Scientist: We need a minibinder for a target surface that puts greasy patches beside charged and polar side chains. One face has to bury carbon and still satisfy the charges. Here are the two chains.
Target, an ABM domain-containing protein from Candidatus Marinimicrobia: MIESIDEYVIKPEYRARFELTFGPGGAWDHMFSRCEGYRGTTVLRDTETPERFLVVNLWDSVEHRDKALKKHEEALSHVRTDLNAWTESEMYQGVFTVLVKAIVRPRHFGRQSSKERRY
Starting binder, the first template: MKEEDMALLKEKIEKALKQGLSEEEAQKVFGSAYDEFFPESGDSDDDDDDVFFLMELAEIFEELMEERRER

Modelled complex:
């Protein structure tokens, strides 16, 4: 399983359409959601620098990603052309293998939530 | 499924935005709108027309949100 990470600094006038494009039911979702091995997209906005975003795409493998990018290369090229116009600067791109995920286990505050029951 | 469908979709989005939705709620309205109008269009991987449509719709949605804020 792999993740691609792309960093964007988006011009103020284009931020809403950027978020819609990569959001649920947007153009990016429609382009890839039926592709084999596509697992989804997470869009992150920097909490301190609201113009800075990370787009994280999850795929089963590099092969699945490469195949999907090739299949939709014309539409992808159009989306990337618009992205370039929306972007003040493109800073980082990388593709990574997912090695481990540490998931926080649910726990009960106070150790004994049943002790909170009213008498 | 063309201009008439687009006009109905724009009207639905506009009504939802008048309800004073949060940013997250507005994005959800956008994301469900295409599927509500085209529920059968799910299986054509070669049909990228929805990609181009949604790029244009996102621009229109953004303009509508800006108009709401000006009021």
């Amino acid at each position: 399983m792999i993740e691609s990470i792309d960093e964007y600094v988006i011009k103020p006038e284009y931020r809403a359409r950027f978020e819609l494009t990569f959001g649920p039911g947007g153009a990016w979702d429609h382009m890839f959601s039926r592709c084999e091995g596509y697992r989804g997209t997470t869009v992150l906005r920097d909490t301190e620098t609201p113009e800075r975003f990370l787009v994280v795409n999850l795929w089963d493998s590099v092969e699945h990603r490469d195949k999907a990018l090739k299949k939709h290369e014309e539409a992808l090229s159009h989306v990337r052309t618009d992205l370039n116009a929306w972007t003040e600067s493109e800073m980082y791109q990388g593709v990574f293998t997912v090695l481990v995920k540490a998931i926080v286990r649910p726990r009960h505050f106070g150790r004994q939530s049943s002790k909170e029951r009213r008498y | 499924m063309k201009e008439e469908d687009m006009a109905l979709l724009k009207e639905k989005i506009e009504k939802a935005l008048k309800q004073g939705l949060s940013e997250e709620e507005a994005q959800k309205v956008f994301g469900s709108a295409y599927d509500e109008f085209f529920p059968e269009s799910g299986d054509s991987d070669d049909d990228d027309d929805d990609v181009f449509f949604l790029m244009e719709l996102a621009e229109i949605f953004e303009e509508l949100m800006e108009e709401r804020r000006e009021r």

Colleague: The site is mostly helical. L20, A27, M31, A75 and V79 offer grease, R17 and R34 positive charge, E13, E19 and E74 negative charge, and H30 and H72 polar rings. The binder answers with helix 2 and a long helix 3, joined by an acidic loop. All structures and binding outcomes here are computed from modelled complexes, not measured.

Scientist: Take the double replacement in helix 3 first: D to E at position 50 and E to D at position 62.

Colleague: This mutant scores below the template, which stays unchanged. E50 keeps the H-bond to target H30 but loses its packing there, and binder Y34 also comes away from H30. D62 keeps the salt bridge to R17 but loses the side chain's H-bonds to the backbone of A16 and R17. Aspartate is shorter than glutamate, so it probably reaches less well, though the two replacements can't be separated.

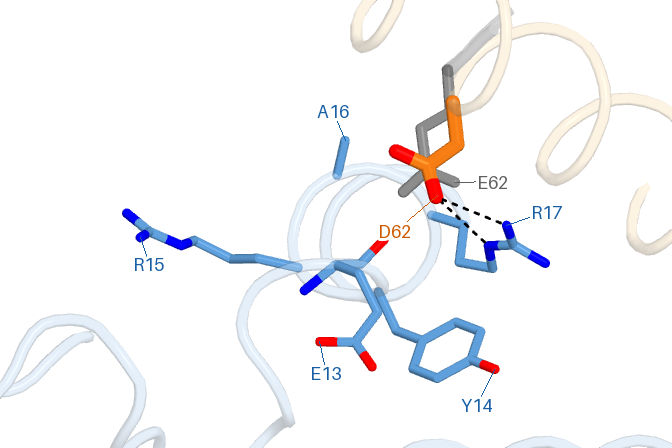
E to D at position 62, old side chain gray and new one orange, with target residues E13, Y14, R15, A16 and R17 in blue. Throughout, dashed lines are the polar contacts of just the one model drawn; the description keeps to bonds found in a majority of the models.

Scientist: Next, D to Q at position 43, in the loop before helix 3.

Colleague: It is a better predicted binder, so Q43 joins the template. Neither D43 nor Q43 has a steady contact with the target, so the contacts don't explain the gain.

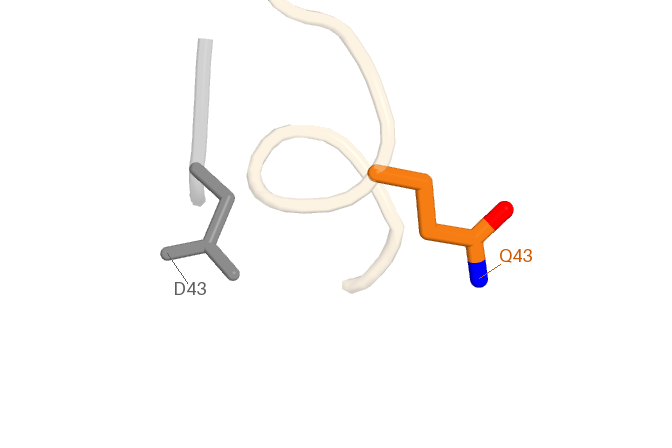
D to Q at position 43, with the old binder laid onto the new pose and no target residue close enough to be drawn.

Scientist: Now Y to M at position 34 in helix 2, together with D to V at position 47, at the start of helix 3.

Colleague: The pair is predicted to be strongly deleterious, and the template stands. Y34 packs on H30, while M34 only grazes G25. D47's backbone H-bonds to R34; V47 instead packs on M31 and H72. Elsewhere, D50 loses its salt bridge to R34. Methionine has no aromatic ring to set against H30, which may matter, but the pair doesn't show which replacement costs more.

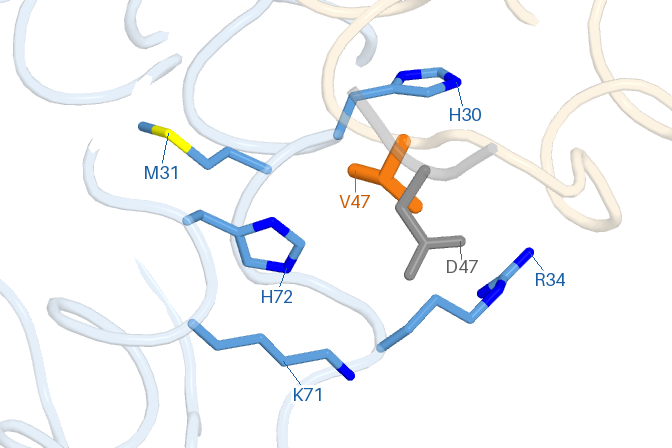
D to V at position 47, with target residues H30, M31, R34, K71 and H72.

Scientist: What about D to A at position 50 with V to Y at position 51, neighbours in helix 3?

Colleague: That mutant scores far below the template, which is kept. A50 still packs on H30 but gives up the H-bond to H30 and the salt bridge to R34. V51 packs on M31; Y51 leaves it for A27, H78 and V79 and adds an H-bond to D82. The whole pose shifts, and F52 loses A75. Tyrosine is much bulkier than valine, so it may not fit without that shift.

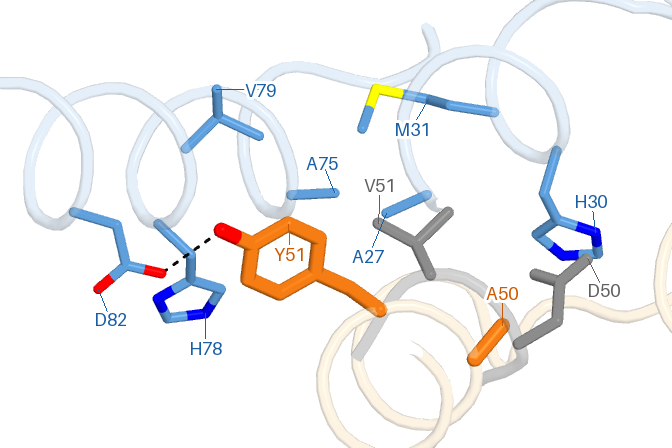
V to Y at position 51 and D to A at position 50, with target residues A27, H30, M31, A75, H78, V79 and D82.

Scientist: A single replacement, then: M to L at position 55, mid helix 3.

Colleague: It is predicted to be neutral, so the template keeps M55. The methionine packs on T21, A27, V79, D82 and W86, and the leucine only on A27 and V79. Perhaps the greasy contacts with A27 and V79 are what count most here.

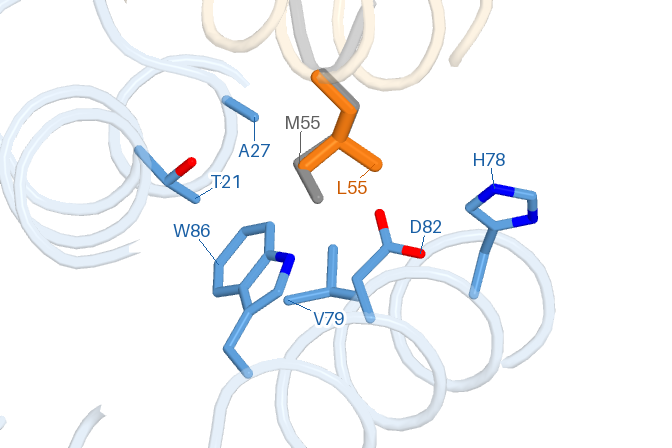
M to L at position 55, with target residues T21, A27, H78, V79, D82 and W86.

Scientist: In helix 2, Q to F at position 27 plus G to N at position 31?

Colleague: A far poorer predicted binder, and it isn't carried forward. In the template, Q27 lightly touches E19 and L20, and G31 sits close to P24 and G25. The mutant can't be placed reliably, so its new contacts can't be read. Both replacements add bulk close to the target, and crowding is a plausible cause.

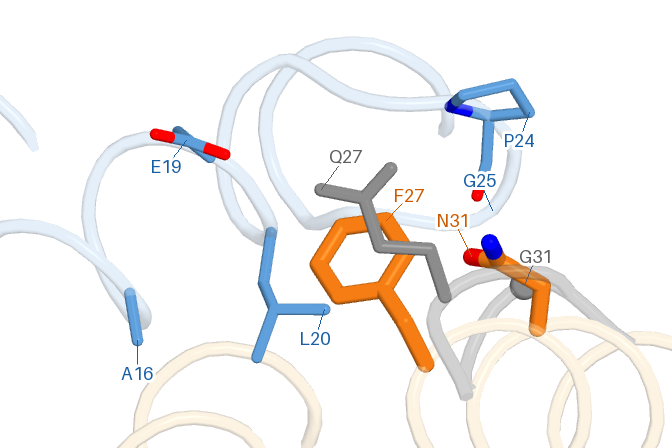
Q to F at position 27 and G to N at position 31, with target residues A16, E19, L20, P24 and G25.

Scientist: And D to V at position 47 combined with E to N at position 62?

Colleague: Predicted to be strongly deleterious; the template holds. E62 packs on A16 and R17, H-bonds to the backbone of R17 and forms a salt bridge with R17's side chain. D47 contributes its backbone H-bond to R34. The model gives no trustworthy placement for the mutant. Asparagine is shorter and uncharged, so it can't replace the salt bridge, but D47V may share the blame.

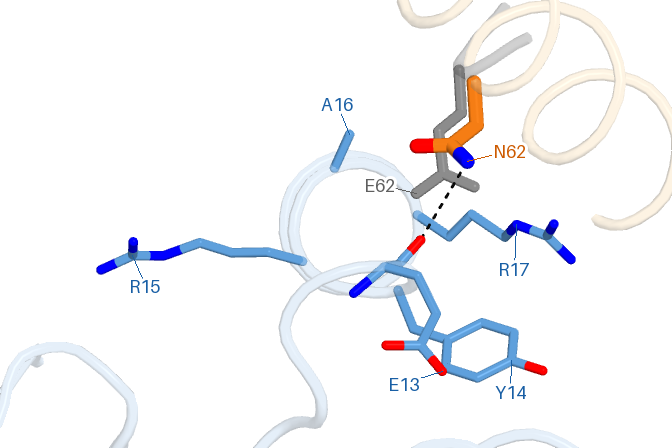
E to N at position 62, with target residues E13, Y14, R15, A16 and R17.

Scientist: Try D to V at position 47 again, now with G to R at position 31.

Colleague: This one scores below the template, and neither replacement is kept. R31 makes only slight contact with P24. V47 again packs on M31 and H72, while D48 loses its H-bond to H72 and D50 its salt bridge to R34. Y34 swaps its packing on H30 for an H-bond there and packing on G25. Arginine's long charged chain finds no acidic partner at P24, a possible part of the cost.

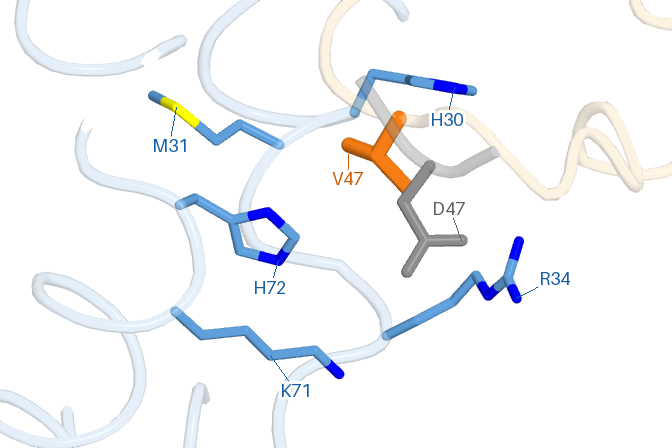
D to V at position 47, with target residues H30, M31, R34, K71 and H72.

Scientist: Then two replacements late in helix 3: E to H at position 62 and E to R at position 66.

Colleague: A poorer predicted binder, so the template is unchanged. H62 H-bonds to the backbone of E13 and still packs on R17, but the salt bridge to R17 and the packing on A16 are gone. E66 merely brushes E13, and R66 has no steady contact. Histidine is a weaker partner for arginine than glutamate is, which may explain some of the drop.

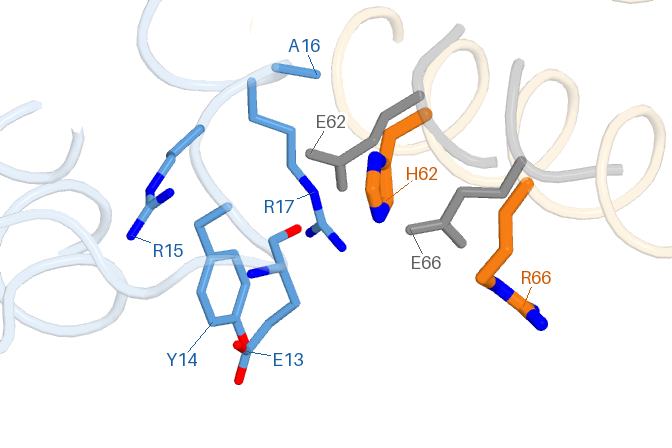
E to H at position 62 and E to R at position 66, with target residues E13, Y14, R15, A16 and R17.

Scientist: Back to helix 2, with E to R at position 23 and F to H at position 30.

Colleague: The mutant scores below the template, so both originals stay. R23 gains a salt bridge to E19, where E23 has no steady contact. The binder's new histidine still packs on L20, as F30 does. Its ring is more polar, so it probably suits leucine less well, and the added salt bridge doesn't make up the difference.

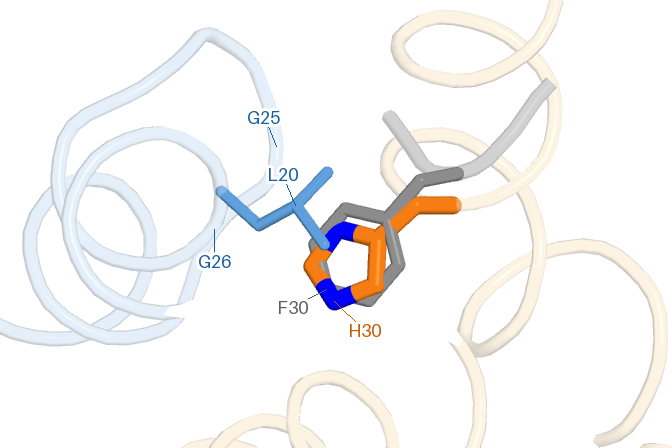
F to H at position 30, with target residues L20, G25 and G26.

Scientist: F to L at position 38, in the loop, on its own?

Colleague: Predicted to be deleterious, and F38 remains. Neither side chain steadily touches the target, yet D48 loses its H-bond to H72, and D50 loses both its H-bond to H30 and its salt bridge to R34. The effect may run through the binder's own shape, since leucine lacks phenylalanine's ring.

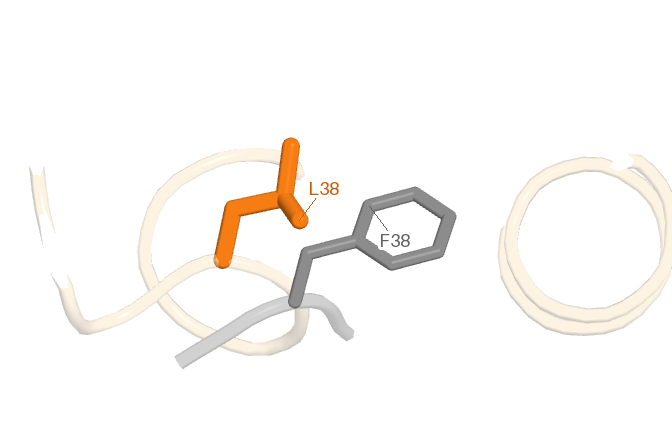
F to L at position 38, with no target residue close enough to be drawn.

Scientist: Now S to L at position 41 in the loop, paired with M to L at position 55.

Colleague: It scores above the template, so L41 and L55 are both carried forward. L41 lightly touches H30, and L55 again packs on A27 and V79. Q27 now packs on A16 and H-bonds to E19, and E24 forms a salt bridge with R45. Against that, Y34 loses its packing on H30, and D50 its H-bond to H30 and salt bridge to R34. M55L alone is neutral on this same template, so S41L probably supplies the gain, by itself or in combination.

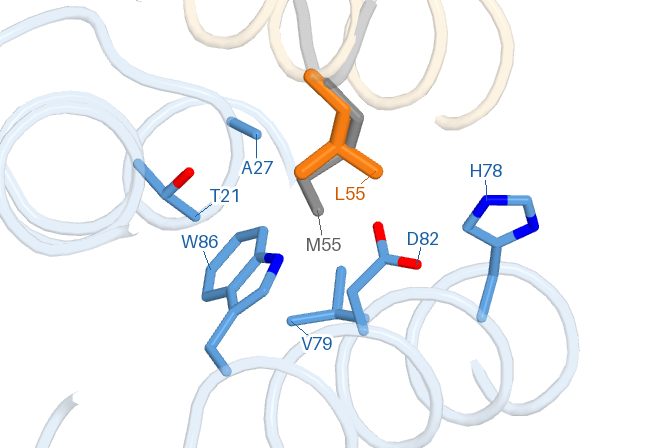
M to L at position 55, with target residues T21, A27, H78, V79, D82 and W86.

Scientist: On that new template, Y to M at position 34 with D to N at position 50?

Colleague: A far poorer predicted binder; the template stays. Y34 now packs on G25, and M34 barely reaches it. N50 packs on H30 just as D50 does. Farther off, the salt bridges from E24 to R45 and from D47 to R34 disappear. The lost aromatic ring is again a reasonable suspect, though Y34M has yet to be tried alone.

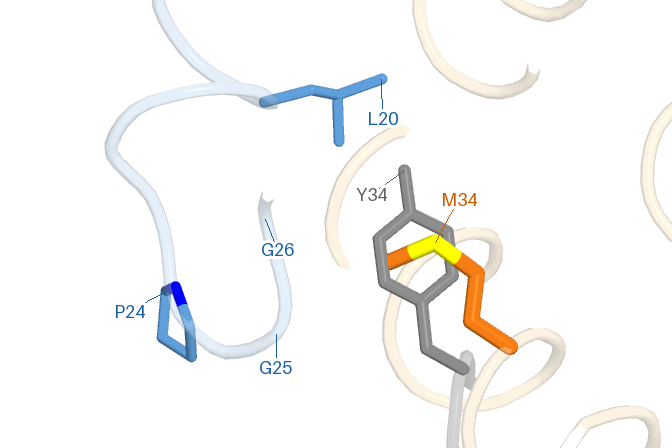
Y to M at position 34, with target residues L20, P24, G25 and G26.

Scientist: And F to T at position 53 with E to Q at position 62, both in helix 3?

Colleague: This mutant is predicted to be strongly deleterious and is dropped. Q62 trades the salt bridge to R17 for an H-bond to it, and H-bonds to the backbone of E13. Position 53 has no steady target contact before or after. Threonine is smaller and more polar than phenylalanine, so F53T may disturb the binder itself, but the pair leaves that open.

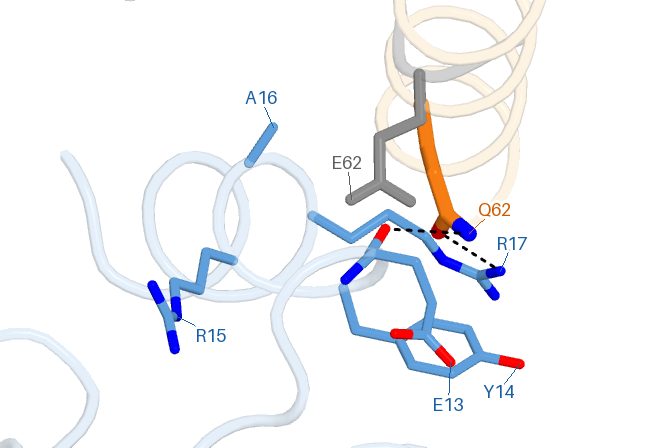
E to Q at position 62, with target residues E13, Y14, R15, A16 and R17.

Scientist: Keep E to Q at position 62, but pair it with D to V at position 47.

Colleague: A better predicted binder, and V47 and Q62 both enter the template. V47 gives up D47's salt bridge to R34 and packs on M31 and H72. Q62 keeps H-bonds to R17 and to the backbone of E13. There are costs: D48 loses H72 and A75 and sits near the like charge of E74. Valine's greasy side chain plausibly suits M31 better than aspartate does. Still, D47V appears in three weaker mutants on the earlier template, so its value seems to depend on its surroundings.

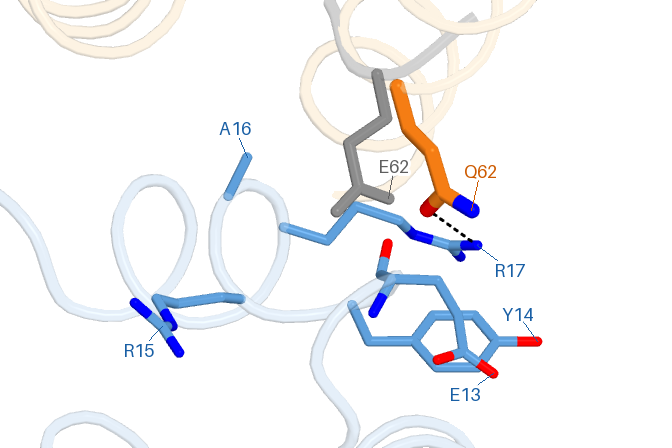
E to Q at position 62, with target residues E13, Y14, R15, A16 and R17.

Scientist: F to A at position 30, alone?

Colleague: It scores far below the template, so F30 stays. F30 packs on L20, and the alanine mutant has no dependable pose. Alanine is probably too small to cover that leucine.

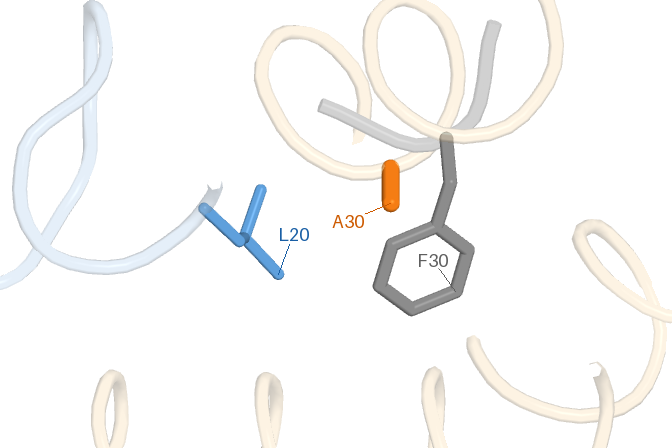
F to A at position 30, with target residue L20.

Scientist: Last, F to L at position 38 with A to T at position 58 in helix 3.

Colleague: Predicted to be strongly deleterious, and neither is kept. A58 packs on R17 and L20; the mutant's placement is too uncertain to read. Threonine is bulkier and more polar, which may not suit a close contact. F38L already scores lower alone on an earlier template, so A58T can't take all the blame.

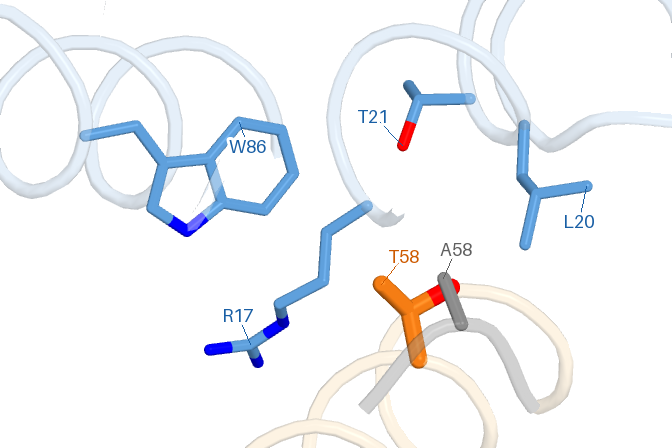
A to T at position 58, with target residues R17, L20, T21 and W86.

Scientist: So which design finishes on top, and what does it carry?

Colleague: The template with S41L, D43Q, D47V, M55L and E62Q, which scores far above the start.
Final binder: MKEEDMALLKEKIEKALKQGLSEEEAQKVFGSAYDEFFPELGQSDDVDDDVFFLLELAEIFQELMEERRER

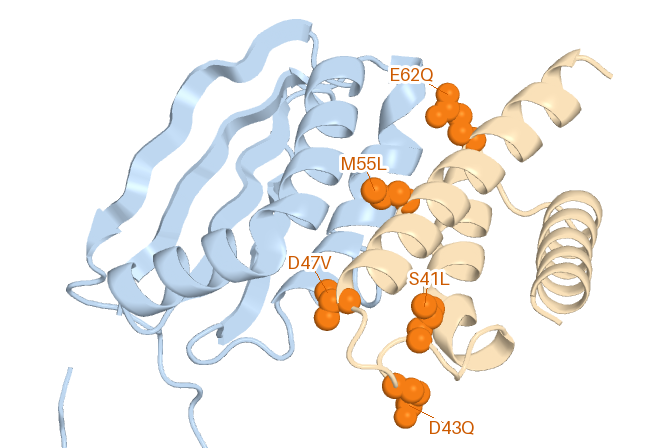
The whole final complex, target pale blue and binder pale orange, with the side chains that differ from the start as orange spheres.

Scientist: What does this target want from a binder, then?

Colleague: The predictions favor a greasy helix 3 with polar contacts at its edges. Position 30 needs a large aromatic for L20: alanine alone is much worse, and histidine does poorly in a pair. Position 55 needs a greasy chain over A27 and V79, and leucine or methionine serves. Keep V51 on M31 and A75, and small A58 against R17 and L20; the larger replacements there fail, though only in pairs.

At position 62, choose a side chain that can bond with both R17 and the nearby backbone. Glutamate and glutamine both appear in strong templates, while aspartate, asparagine and histidine appear only in weaker pairs. At position 47, valine can work against M31 and H72, but only one of its pairings succeeds.

Avoid Y34M, which sits in two much weaker pairs, and be wary of bulk at positions 27 and 31. Finally, don't treat residues without target contacts as free to change: D43Q helps and F38L hurts, and neither touches the target.